Design review of a minibinder against a Mesorhizobium NlpC/P60 domain

The surface under the binder is a stretch of strands, flanked by helices and loops, on an NlpC/P60 domain-containing protein from Mesorhizobium. It mixes aliphatic and aromatic side chains with arginine, histidine and aspartate. The binder is a helical miniprotein of 64 residues.

The target sequence is MNWAAPFVGIPDLSKGRSHAGADCWGLAMLVYREVKGLELPDYAAEYLSDRDHAEIGAIARREKAAARWRLVAEVKEFDLLLFVVARHDSHVGIHVGPGQMLHVVKDDHAKIGRYDAAPWAGRLVGAYRWVG

The starting binder is MEEEFTKEEILEIAERNLRAALERIKKTGEPPSPAEILLFIVLLEHRPDSPVVREYSRYIREAQ

Predicted complex (target, then binder):
């Protein structure tokens, strides 16, 4: 909606975390920082070395133990939508309104799209609210 | 009329995707993406006893 407009058009960039470029997670980080004043974890920054696998495990256990993400039955603005993709990829979008999300896919630009239509319909793992 | 996946079917797909991520990590040494990390966190909550979730947890814990 109004808060989403400034993010439309950000080009896809692997590990990007700015308006010059963002991947799906980076886009969520920008939205939360700029609109909600919240800093989501930058998981990419914590696994840039050979020790990253152990740190990723510690991150996952910390997140679960603190219940930082809550599965929600009724999706609301800003909830993250987690999808599975047939090519063994996972994808994240930010809920904007009924059937609509802000997201960016590889080699494209951030846009508002439908998650209740192909290819996203039927691939939603769930909606997750940051509580932590 | 396109039929949506059930929650269990979605979780099964998610487990398959986590398996693929684990195999990629084992082969290449490259870390998972943030979306894959969230997927793991989600599966750890919903299916903590899943063989792939347990294997993923053990592999990451044992990695140097």
């Amino acid at each position: 909606m109004n808060w989403a407009a400034p993010f439309v058009g950000i080009p896809d960039l692997s590990k990007g975390r700015s308006h010059a470029g963002a991947d799906c997670w980076g886009l969520a980080m920008l939205v939360y920082r700029e609109v909600k004043g919240l800093e989501l974890p930058d998981y990419a920054a914590e696994y840039l070395s050979d020790r990253d696998h152990a740190e990723i495990g510690a991150i996952a256990r910390r997140e679960k133990a603190a219940a930082r993400w809550r599965l929600v039955a009724e999706v609301k603005e800003f909830d993250l939508l987690l999808f599975v993709v047939a090519r063994h990829d996972s994808h994240v979008g930010i809920h904007v309104g009924p059937g609509q999300m802000l997201h960016v896919v590889k080699d494209d630009h951030a846009k508002i799209g439908r998650y209740d239509a192909a290819p996203w319909a039927g691939r939603l793992v769930g909606a997750y609210r940051w509580v932590g | 009329m396109e039929e949506e996946f059930t929650k269990e079917e979605i979780l099964e797909i998610a487990e398959r995707n986590l398996r693929a991520a684990l195999e990629r990590i084992k082969k290449t040494g490259e870390p998972p993406s943030p979306a894959e990390i969230l997927l793991f966190i989600v599966l750890l909550e919903h299916r903590p006893d899943s063989p792939v979730v347990r294997e993923y947890s053990r592999y990451i814990r044992e990695a140097q």

All structures and binding effects here are computed, not measured, and could be mistaken. Each variant is compared with the parent sequence, meaning the best design up to that point. Substitutions are always in the binder.

The I10L+N17E+I60L variant is predicted to keep about the affinity of the starting binder. Positions 10 and 17 lie in the first helix and 60 in the third. Neither sequence settles into a reliable pose, so there are no contacts to compare, and the start remains the parent sequence.

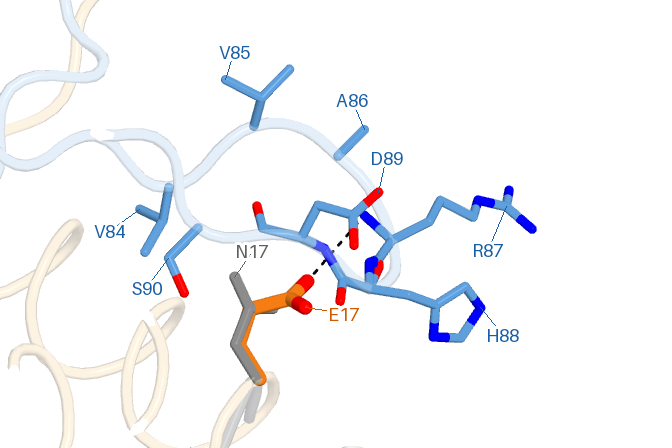
N17E is shown near target V84 and A86 through D89, with the old side chain gray, the new one orange and target residues blue. The close-ups each come from a single predicted structure, whose polar contacts are dashed; the text counts only contacts that most of the models share.

The P31L+L38I+I60N form is modelled to grip the target less tightly. It replaces a loop proline, puts a beta-branched residue in the second helix and makes position 60 polar. Any of these could unsettle the fold, but with the pose still uncertain the cause is unknown. The variant is dropped.

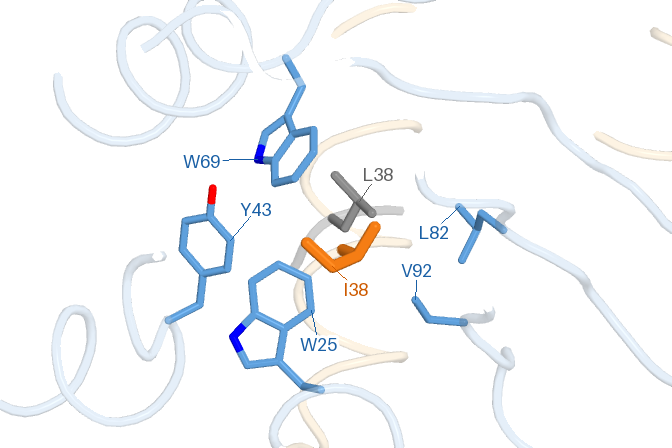
L38I is shown with target W25, Y43, W69, L82 and V92.

Applied to the parent sequence, V42A is predicted to favor binding. A well-defined complex now appears, with A42 in the second helix resting against target L71. Alanine is smaller than valine and more at home in a helix, which may let this helix lie closer to the target's strands. V42A is carried forward.

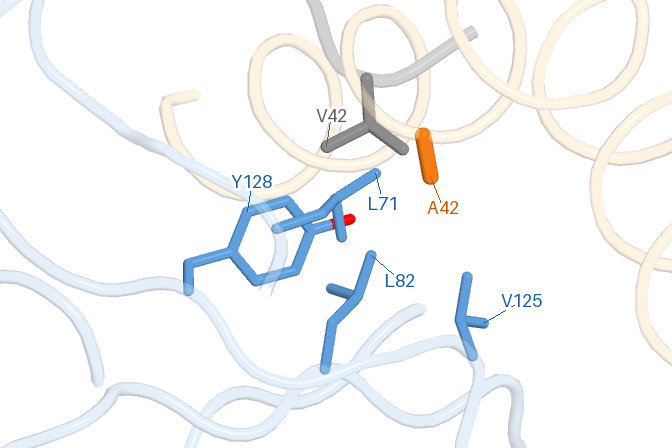
V42A is shown with target L71, L82, V125 and Y128.

In terms of predicted binding, A14L+N17W+L38W makes the binder far inferior to the parent sequence. In the parent, A14 grazes target V84, N17 hydrogen-bonds to the backbone of target A86 and D89, and L38 nestles against target W69, L82 and Y128. With all three enlarged, no reliable pose survives. Crowding is a plausible cause, though it cannot be pinned on one position, and the set is discarded.

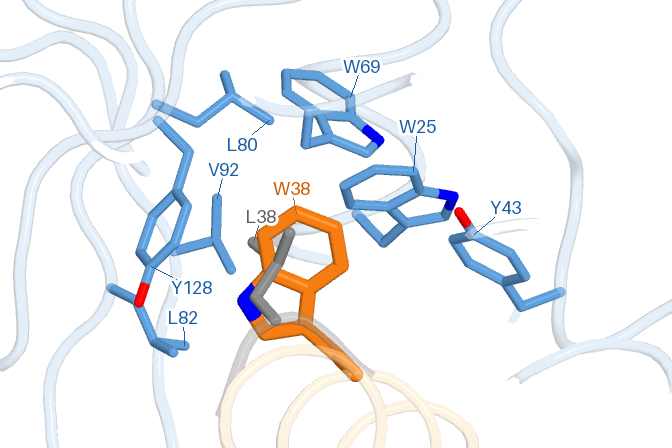
L38W is shown with target W25, Y43, W69, L82 and Y128.

The N17Q variant is expected to gain affinity. Glutamine keeps the hydrogen bonds to the backbone of target A86 and D89, while its packing moves from target H88 to V84. The extra methylene probably lets the amide reach the same loop more comfortably while covering a nonpolar side chain. Q17 joins the parent sequence.

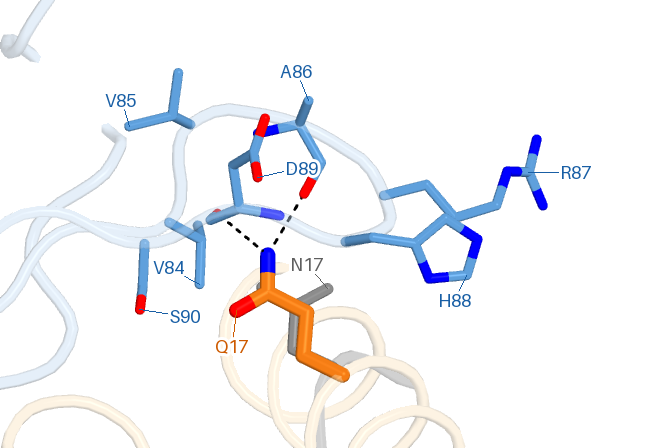
N17Q is shown with target V84, A86, H88 and D89.

The E2Y+L38Q+R61Q form grips the target far less tightly in the model, and its pose becomes uncertain. In the parent, E2 only brushes target P119 and R123, and binder R61 lies against the like-charged target R61. L38Q is the likeliest culprit, since it puts a polar amide among target W69, L82 and Y128, but it is not tested alone. None of the three is kept.

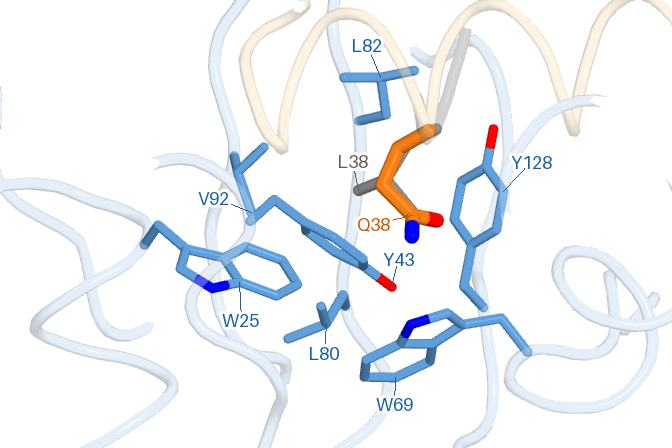
L38Q is shown among target W25, W69, L82 and Y128, with the variant laid onto the earlier design's pose.

Applied to the parent sequence, E4P+R16E+A63M is computed to favor binding. In the first helix, R16 has no lasting target contact, whereas E16 forms a salt bridge with target R87. P4 sits more lightly on target G122 than E4 does, and M63, in the tail, just reaches target I56. Binder F5 also gains packing against target V84, and I13 against R87. The charge pairing is an attractive explanation, but the three substitutions share the credit and go forward together.

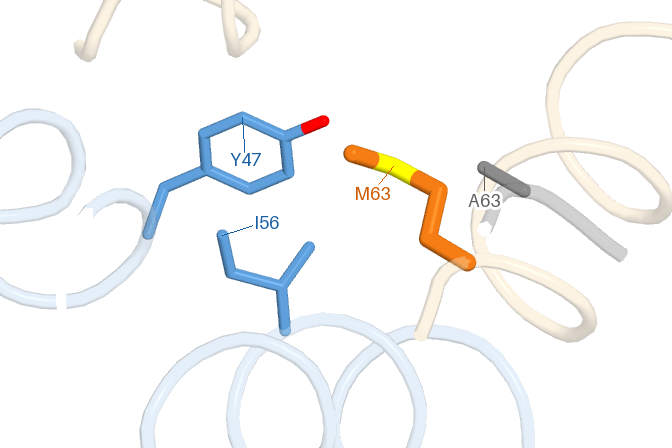
A63M is shown with target Y47 and I56.

For binding the target, E2Q+F5L+Q17S presumably makes the binder inferior to the parent sequence. Q2 loses a faint contact with target R123, and L5 gives up target V84 and a backbone hydrogen bond with G122. S17 bonds to the backbone of target R87 instead of A86 and D89, perhaps because serine is too short to reach them. Binder A20 picks up target H88, but I13 leaves R87. The parent stands.

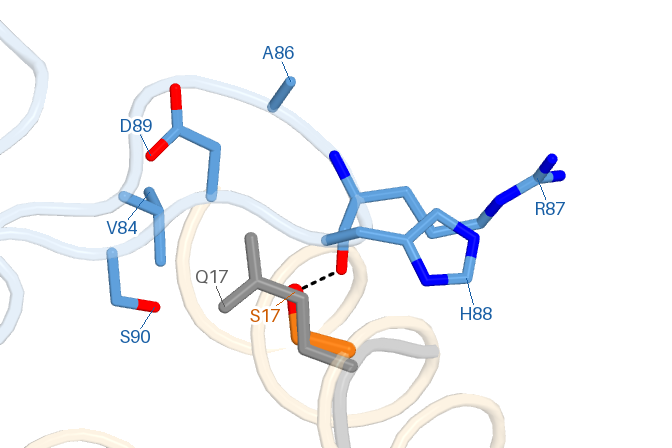
Q17S is shown with target A86, R87, H88 and D89.

The L38H+I41T variant is predicted to lose a great deal of affinity. In the parent, L38 lies against target W69, L82 and Y128, and I41, a helical turn away, covers L71 and Y128. With both made more polar, the model cannot place the binder reliably. This suggests that the patch needs nonpolar partners, and the pair is rejected.

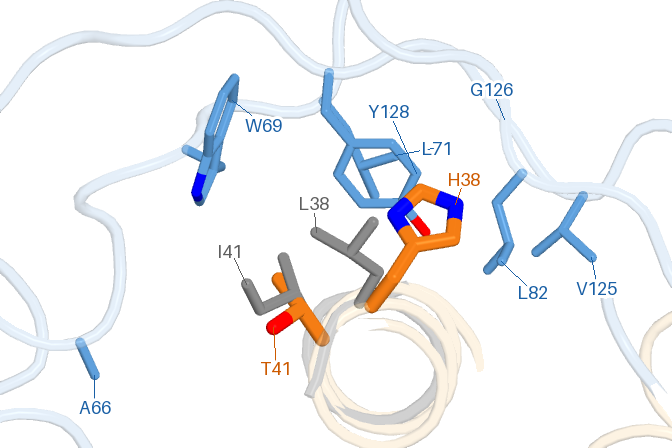
L38H+I41T is shown with target W69, L71, L82 and Y128, with the variant laid onto the earlier design's pose.

The E30W+P31Y+Q64T form is expected to grip the target about as tightly as the parent sequence. In the loop before the second helix, W30 skims target K15, Y47 and H53, and Y31 adds H53 to the Y47 contact that proline makes. T64 grazes target I56, and binder P4 settles onto G122. Such peripheral contacts may bury too little surface to matter, and the substitutions are not adopted.

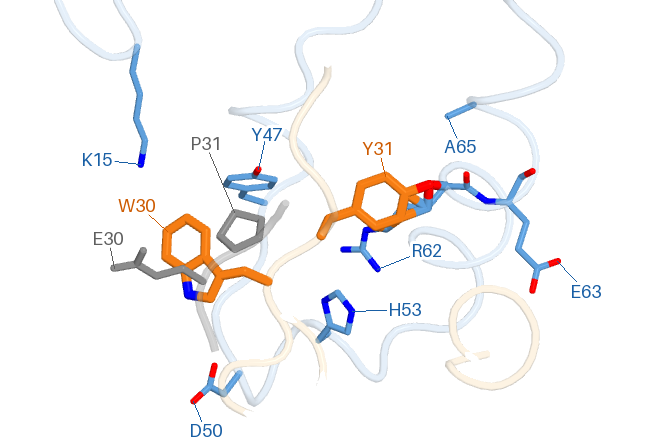
P31Y+E30W is shown with target K15, Y47 and H53.

Applied to the parent sequence, I10V+A35I+R61E favors binding in the prediction. V10 keeps target V84, R123 and V125 but lets go of L124. In the second helix, I35 presses on target V92, which alanine hardly reaches, while binder I37 loses target Y43. Position 61 has no persistent contact before or after, although an acid should suit the nearby target arginines. Fuller packing at 35 may help, but nothing isolates it, and all three are retained.

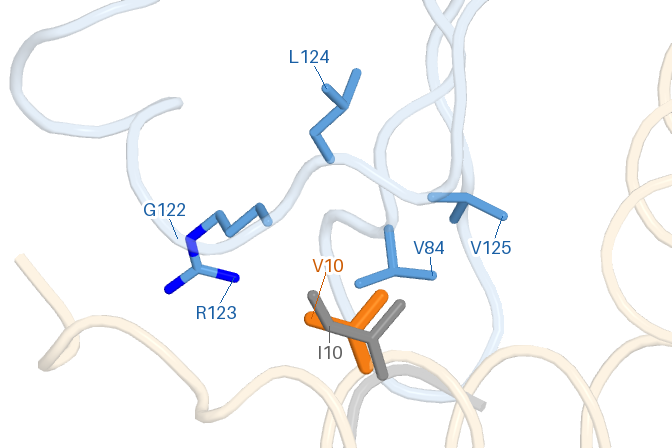
I10V is shown with target V84, R123, L124 and V125.

In predicted binding, F5L leaves the binder roughly on par with the parent sequence. Leucine in this loop loses target V84 but keeps the packing on R123 and the backbone hydrogen bond with G122. The ring therefore seems dispensable, which hints that the earlier loss with E2Q+F5L+Q17S owes more to the other substitutions. F5 stays.

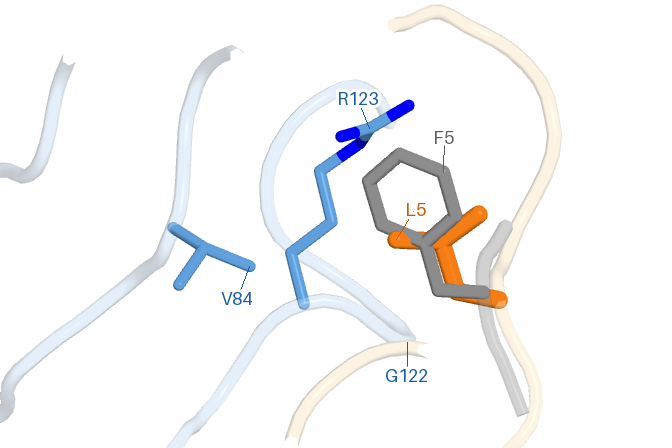
F5L is shown with target V84, G122 and R123.

The A14G variant is expected to lose affinity. Both residues only graze target V84. Elsewhere, binder E2 loses a salt bridge that it makes with target R123 in the current parent, while I37, A42 and Q64 gain contacts with target Y43, Y128 and R61, respectively. These mixed changes do not clearly explain the loss; glycine may simply destabilize the first helix. A14 stays.

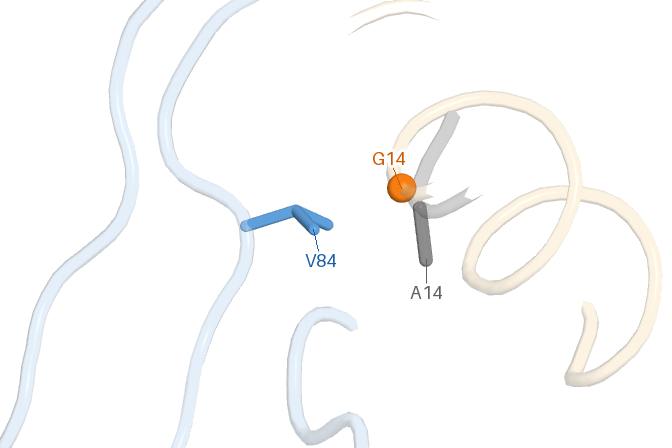
A14G is shown beside target V84.

The I41T form is modelled to grip the target less tightly. Isoleucine spans target A66, L71 and Y128, whereas the smaller, polar threonine reaches only Y128, probably leaving nonpolar surface uncovered. The loss is milder than with L38H+I41T, which points to an added cost from L38H, although the parent has changed in between. I41 is retained.

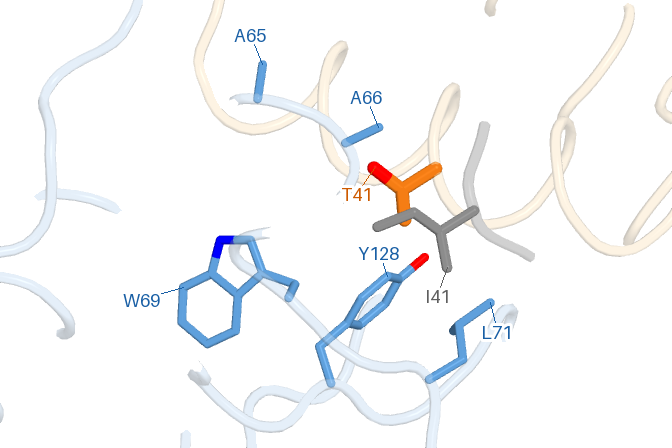
I41T is shown with target A66, W69, L71 and Y128.

Applied to the parent sequence, E2Y+A20R is predicted to favor binding. Y2 trades the salt bridge with target R123 for packing on A118, P119 and R123 and a hydrogen bond to the backbone of A121. R20 lies against target H88 and hydrogen-bonds to it, where alanine has no stable contact, and binder Q17 gains packing on target D89. Either substitution could drive the gain, and both are adopted. The result also makes E2Y an unlikely cause of the large loss with E2Y+L38Q+R61Q.

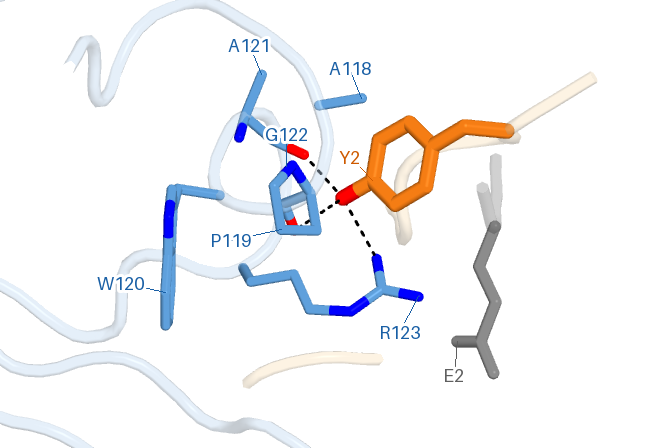
E2Y is shown with target A118, P119, A121 and R123, with the old binder laid onto the new pose.

As a partner for the target, the A14K+R20E+A42S variant is presumably far inferior to the parent sequence. E20 preserves the contacts with target H88. K14 pushes a long, charged side chain against target V125, and S42 turns firm packing on L71 into glancing contact with L71, V125 and Y128. Binder V10 also loses target R123, and Q17 its packing on D89. Polar groups on the nonpolar patch are a likely cause, though the individual costs are unknown. The set is dropped.

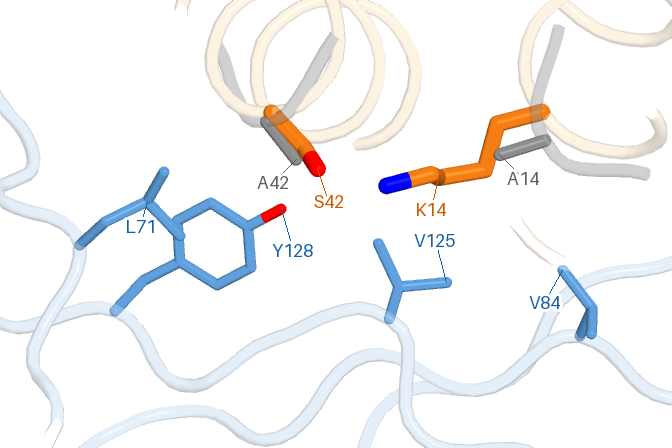
A42S and A14K are shown with target L71, V84, V125 and Y128.

The best design overall is the E2Y+A20R variant, which also carries E4P+I10V+R16E+N17Q+A35I+V42A+R61E+A63M. It has a confidently modelled interface and is predicted to bind far better than the start.

Its sequence is MYEPFTKEEVLEIAEEQLRRALERIKKTGEPPSPIEILLFIALLEHRPDSPVVREYSRYIEEMQ

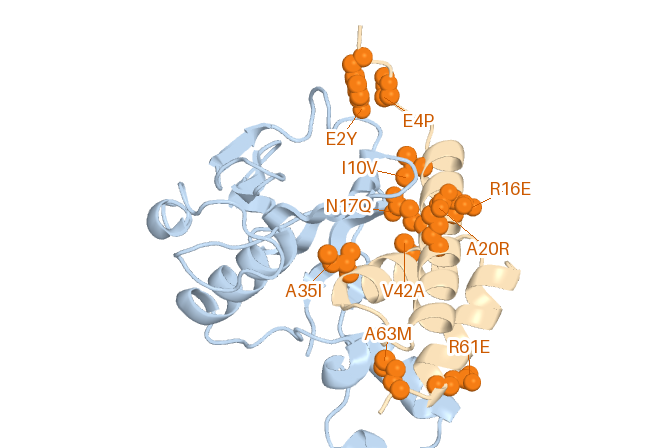
The final complex has the target pale blue, the binder pale orange and the side chains that differ from the start as orange spheres.

The predictions favor a nonpolar second helix at the center of the interface. Binder P34, I35, I37, L38 and L39 cover target W25, Y43, Y47, W69, L82, V92 and Y128 between them, and I41 and A42 meet L71. Leucine at 38, a full-sized aliphatic residue at 41 and alanine at 42 are the choices best supported. In the first helix, the models favor aliphatic residues at 10 and 13 over target V84, alanine at 14, and glutamine at 17 to bond with the backbone of A86 and D89.

At the edges, the favored design has tyrosine at 2 against the target's P119 loop, phenylalanine at 5 (leucine also serves) on R123, and a long polar residue at 20 on H88. It has acids at 16 and 61, near target arginines, and in the final model E61 pairs with target R62. Apart from position 5, these edge choices are tested only in combination. The predictions argue against glycine at 14, threonine at 41 and valine at 42 and, from combined substitutions, against bulky or polar replacements at 14 and 38, serine at 42, and serine or tryptophan at 17.